# A nanobody against a Thermodesulfovibrio motility quorum-sensing regulator

The surface this nanobody covers is made of the start of a helix, a few strands, and a loop that mixes charged and hydrophobic side chains. It belongs to a motility quorum-sensing regulator from Thermodesulfovibrio, shown here as a sequence that may be just one domain. All structures and binding outcomes below are computed, and none comes from an assay.

Target: MATRKKPAPKKKPHYDLCKFKNLFSNPGKRCITNTAFKGAGELGYMDEDEITDVIEKLSNKNFYKSMPSDRFPELWQDVYIFKDDENDIEIYIKIQIFENKAILVQFKEYKKEEI

Starting nanobody: QVQLVESGGGLVQAGGSLRLSCAASGSISGFEQMGWYRQAPGKQRELVAAIMAGGIIRYADSVKGRFTLSRDNAKNTVYLQMNSLKPEDTAVYYCNVLDGGDYWGQGTQVTVSS

Residues are numbered sequentially along each chain, without an antibody numbering scheme. Every replacement is in the nanobody, and each design is compared with the parent sequence, meaning the best one so far.

## CDR3 and CDR1 at the helix

Is Gly100Ala predicted to strengthen the nanobody's hold? No, it weakens it. In CDR3, the backbone of Gly100 hydrogen-bonds to the target's Thr35. Alanine leaves no dependable binding pose, perhaps because the loop needs glycine's flexibility or small size.

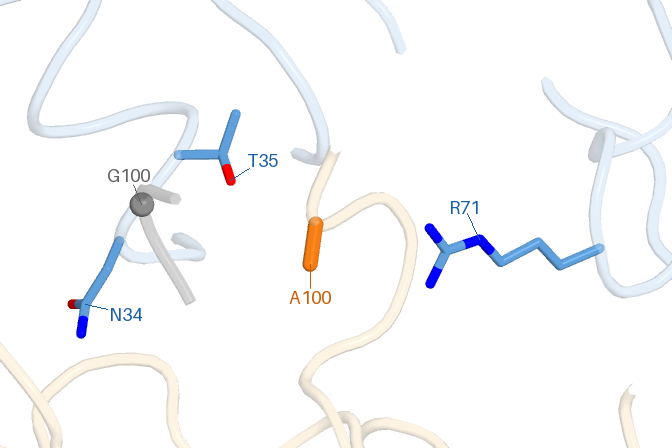
Gly100Ala laid onto the parent's pose near the target's Asn34, Thr35 and Arg71, with the old side chain gray, the new one orange and target residues blue. Throughout, dashed lines are the polar contacts of just the one model drawn; the text goes by what most predictions agree on, which may be fewer bonds.

Is the Glu32Pro variant expected to bind worse than its parent? Yes, worse. Glu32 in CDR1 rests against the target's Thr33, Thr35 and Val105 and hydrogen-bonds to Thr35. Proline cannot make that side-chain bond and stiffens the backbone, which may be why the placement becomes uncertain.

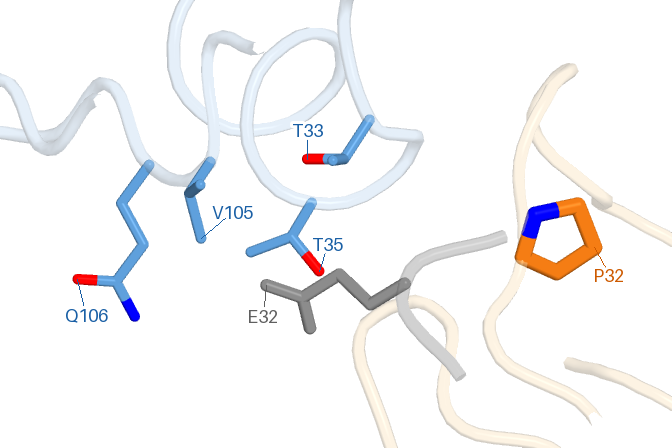
Glu32Pro beside the target's Thr33, Thr35 and Val105.

## Around the target's Phe72

With Met52Leu and Gly55Phe together, is the predicted binder stronger or weaker? Weaker. In CDR2, Met52 lies against the target's Phe72 and Leu75, while Gly55 grazes its Phe98. The variant has no clear pose, and the two effects cannot be separated.

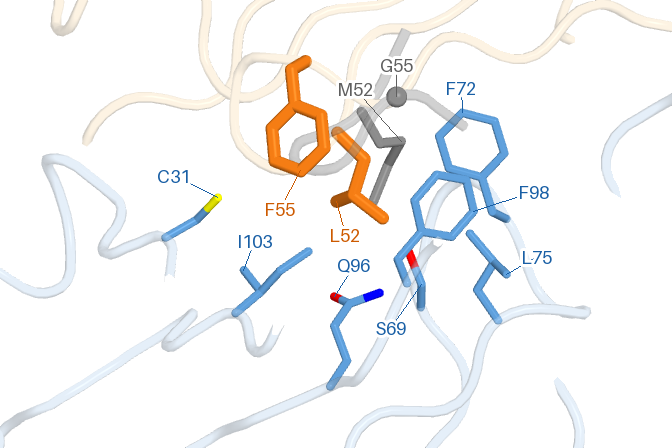
Met52Leu and Gly55Phe near the target's Phe72, Leu75 and Phe98.

Are Arg58Met and Gly100Thr likely to harm binding? Yes, the pair is likely harmful. Arg58 in CDR2 leans on the target's Phe72 and forms a salt bridge with its Glu74. Methionine gives up that charge, and threonine adds a branched side chain where alanine already fared poorly. Either could account for the unreliable pose.

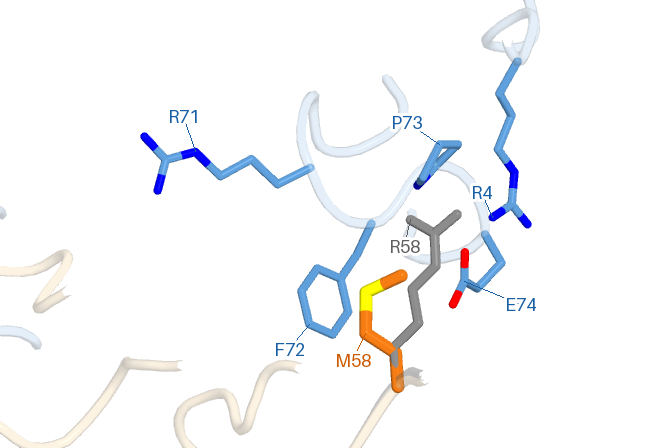
Arg58Met laid onto the parent's pose near the target's Phe72 and Glu74.

Is Met52Tyr a help, a hindrance or neither? A predicted help, and it is carried forward. Tyrosine meets the target's Phe72 and Leu75 as methionine did, while the nanobody's Gln33 loosens its contact with the target's Arg71. The ring may fit this hydrophobic patch better, though the contacts alone don't explain the gain.

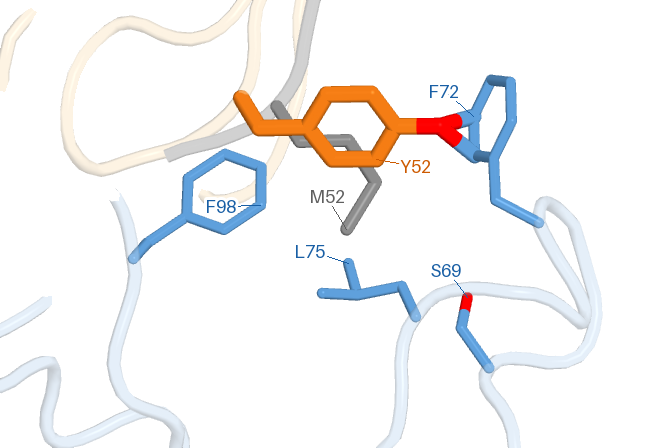
Met52Tyr beside the target's Phe72 and Leu75.

Does Gln33Met strengthen modelled binding? Yes, and it joins Tyr52 in the parent sequence. Gln33 in CDR1 only brushes the target's Arg71 and Phe72, and methionine brushes just Arg71. The benefit may be indirect: the nanobody's Tyr52 now hydrogen-bonds to the Arg71 backbone, and its Ile56 reaches Phe72.

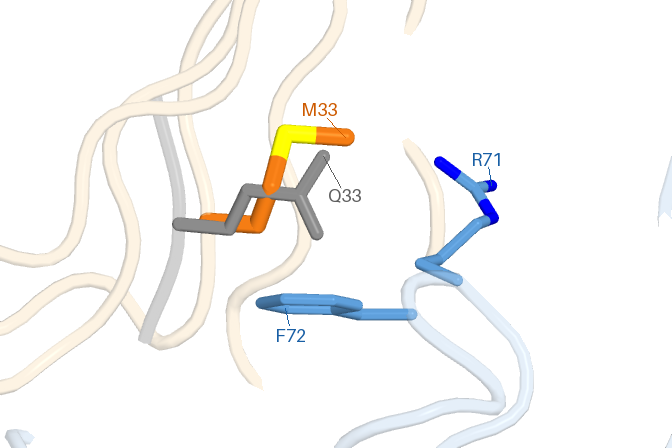
Gln33Met near the target's Arg71 and Phe72.

## Charged side chains in the three loops

Is the Glu32Ser variant predicted to bind worse than its parent? Yes, far worse. Here Glu32 sits against the target's Thr33 and Val105. Serine may be too short to cover them, and as with proline, no convincing pose emerges.

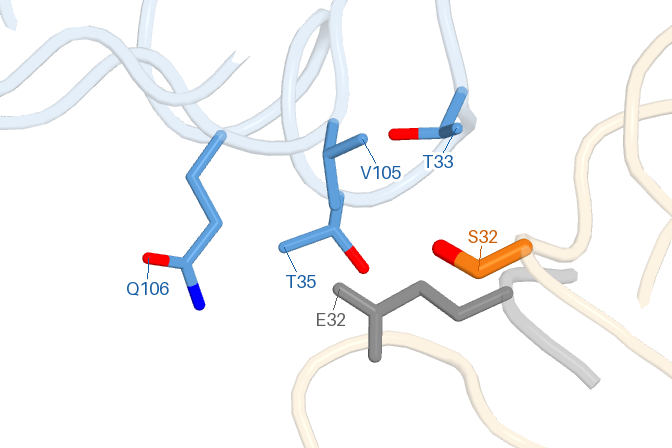
Glu32Ser near the target's Thr33 and Val105.

Would Asp102Met make a stronger or weaker binder? Much weaker, by prediction. Asp102 in CDR3 forms a salt bridge with the target's Arg71. Neutral methionine cannot supply one, a plausible reason the complex is left unresolved.

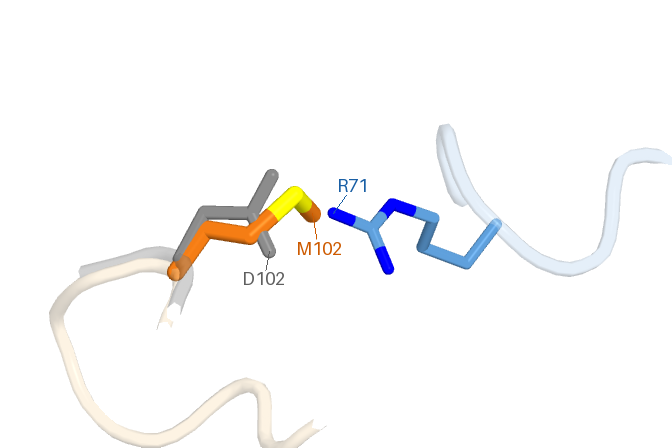
Asp102Met laid onto the parent's pose near the target's Arg71.

Is Arg58Asp likely to harm binding? Yes, severely. In this parent, Arg58 contacts the target's Phe72 without the earlier salt bridge. Aspartate is shorter and brings negative charge near the target's Glu74, so lost packing and repulsion could both contribute to the doubtful pose.

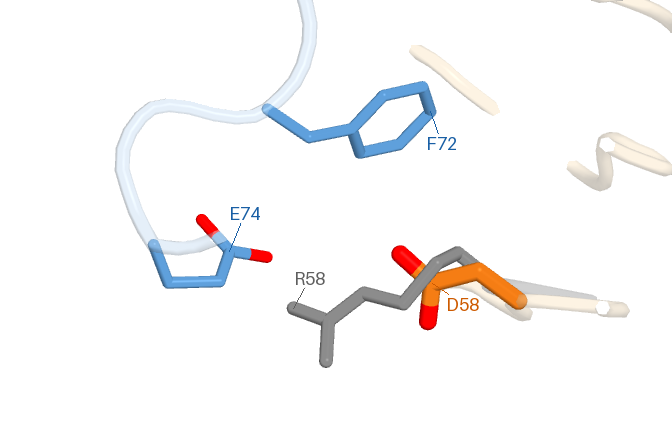
Arg58Asp near the target's Phe72 and Glu74.

## Small residues in CDR2 and CDR1

What is the verdict on Gly54His? A large predicted hindrance. Gly54 in CDR2 skims the target's Cys31, Phe98, Lys101 and Ile103. Histidine yields no trustworthy pose, suggesting there is little room for a ring against these strands.

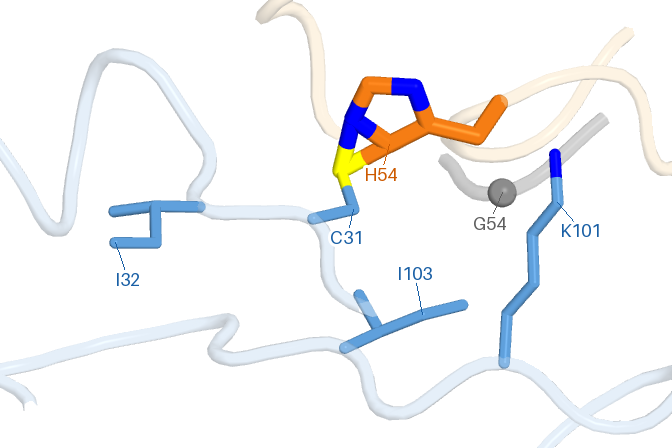
Gly54His near the target's Cys31, Lys101 and Ile103.

Is Gly55Ser expected to tighten the hold? No, it loosens it. Where glycine lightly meets the target's Phe98, serine hydrogen-bonds to its Lys101, and the nanobody shifts. Contacts appear with the target's Arg71, Glu99 and Ile103, but Tyr52 loses its bond to the Arg71 backbone and Ile56 leaves Phe72. The new contacts apparently don't repay those losses.

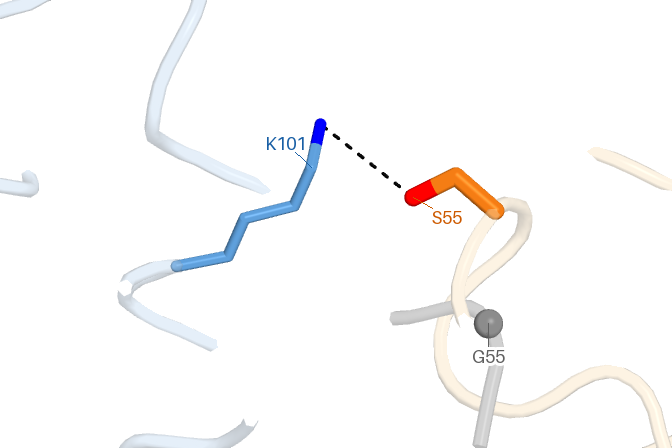
Gly55Ser beside the target's Lys101.

Does the Ser27Asp variant bind worse than its parent in the model? Yes, far worse. Ser27 in CDR1 has a backbone hydrogen bond with the target's Asn34, and with aspartate the pose is uncertain. Aspartate has the same backbone atoms, so this contact offers no direct explanation.

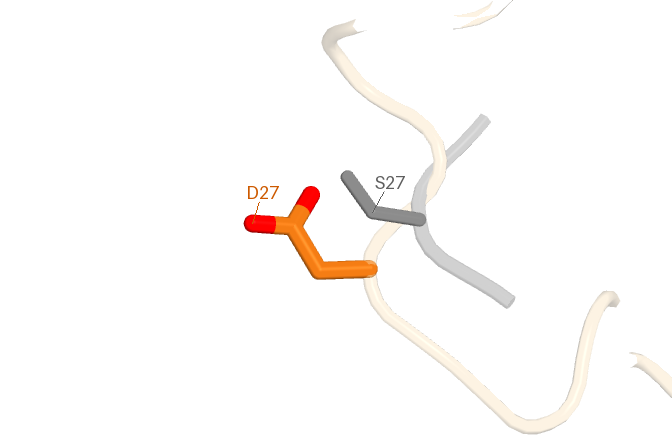
Ser27Asp, with no target residue close enough to be drawn.

With Gly54Tyr, is predicted binding stronger or weaker? Much weaker. Glycine's light touch on the target's strands again gives way to an unsettled complex. Two different rings now point to a shortage of space, or to a backbone shape that needs glycine.

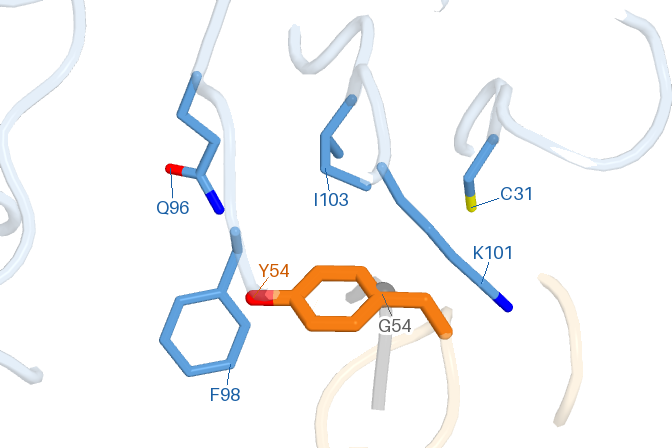
Gly54Tyr near the target's Cys31, Phe98, Lys101 and Ile103.

## The target's Arg71, Thr33 and Asn34

Is Asp102Glu likely to be harmful to binding? Yes, likely very harmful. Glutamate keeps the salt bridge to the target's Arg71, while the nanobody's Met33 gains contact with Arg71 and its Asp99 with the target's Asn34. These contacts don't explain the drop. Taken with the methionine result, it suggests that length matters here as well as charge.

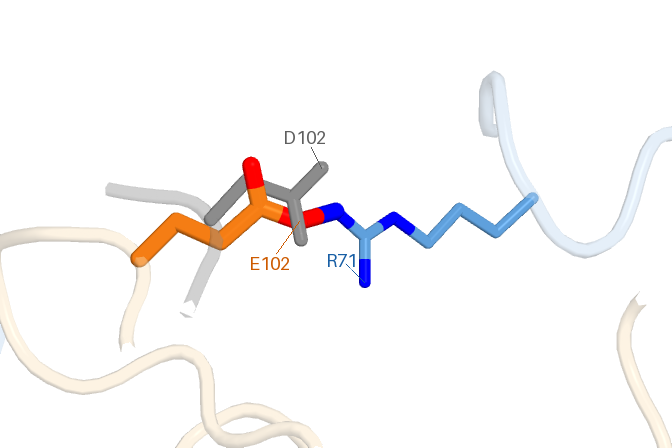
Asp102Glu beside the target's Arg71.

Does Ala53Ser help, hinder or do neither? It is predicted to hinder greatly. Ala53 in CDR2 just reaches the target's Thr33, Gln96 and Ile103. Serine cannot be placed with confidence, possibly because its hydroxyl is unwelcome in a close, partly hydrophobic spot.

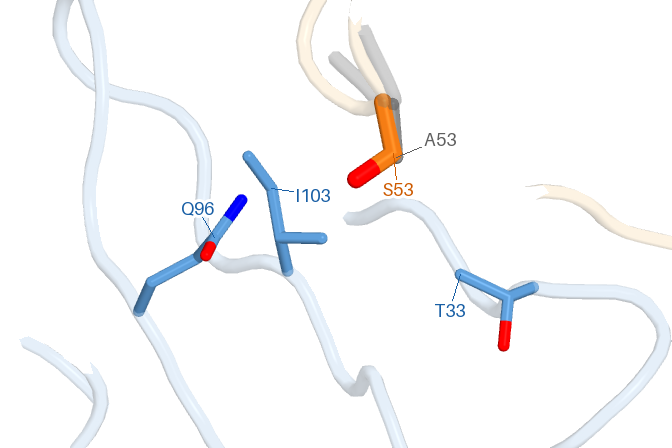
Ala53Ser laid onto the parent's pose near the target's Thr33, Gln96 and Ile103.

Does Gly30Pro strengthen computed binding? No, it becomes far weaker. Gly30 in CDR1 shares a backbone-to-backbone hydrogen bond with the target's Asn34. Proline lacks an amide hydrogen and restricts the loop, and either could explain why no reliable pose remains.

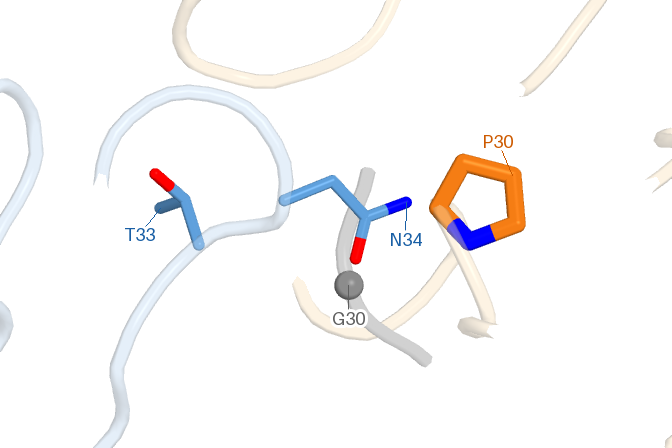
Gly30Pro near the target's Thr33 and Asn34.

## CDR2 at the target's Phe72 and Phe98

Is the variant with Tyr52Leu and Ile56Glu predicted to bind worse than its parent? No, far better, and both replacements are kept. Leu52 stays against the target's Phe72 but gives up tyrosine's bond to the Arg71 backbone. Ile56 touched the target's Phe72, Leu75 and Phe98, whereas Glu56 keeps only Phe98.

Elsewhere, the nanobody's Glu32 regains its hydrogen bond to the target's Thr35, Asp99 gains one to Asn34, and Met33 settles against Phe72. The interface may seat better as a whole, but neither replacement can take the credit alone. Leucine's presence here hints that Gly55Phe was the trouble in the earlier pair, although the surrounding sequence differs.

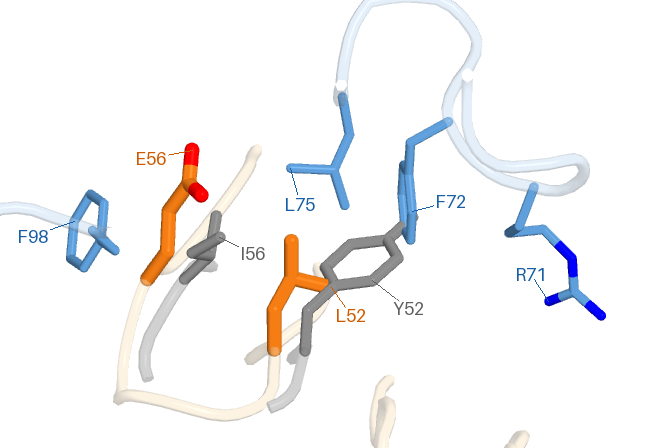
Tyr52Leu and Ile56Glu near the target's Arg71, Phe72, Leu75 and Phe98.

## What this target wants

The best design overall carries Gln33Met, Met52Leu and Ile56Glu relative to the start. It has a confidently modelled interface and is predicted to bind far better than the starting nanobody.

Final nanobody: QVQLVESGGGLVQAGGSLRLSCAASGSISGFEMMGWYRQAPGKQRELVAAILAGGEIRYADSVKGRFTLSRDNAKNTVYLQMNSLKPEDTAVYYCNVLDGGDYWGQGTQVTVSS

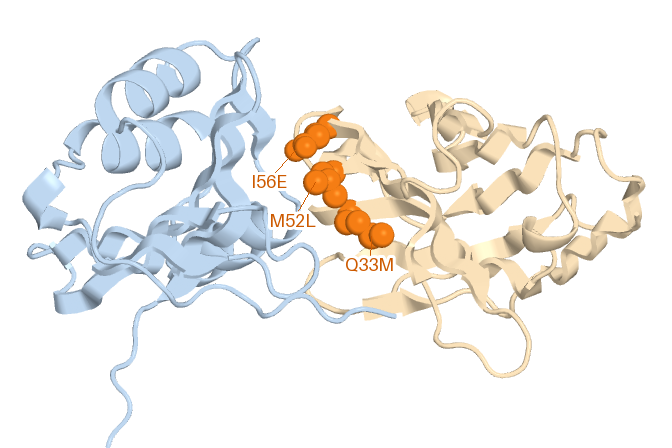
The final complex, with the target pale blue, the nanobody pale orange and the side chains that differ from the start as orange spheres.

At the target's Asn34 and Thr35, the predictions favor hydrogen bonds, made through the backbone at nanobody positions 27, 30 and 100 and by Glu32 and Asp99. The target's Arg71 takes a salt bridge from Asp102, hydrogen bonds from Asn96 and framework Tyr37, and packing from Leu98. Its Phe72 suits hydrophobic side chains at 33 and 52 and the long arginine at 58. Glu56 against the target's Phe98 is favored in combination with Leu52, the only way it was tried.

The predictions also favor keeping Ser27, Ala53 and the glycines at 30, 54, 55 and 100. They argue against proline at 30 or 32, serine at 32, rings at 54 and aspartate at 58. At 102, even glutamate, with the same charge and salt bridge, is a poor predicted substitute for aspartate.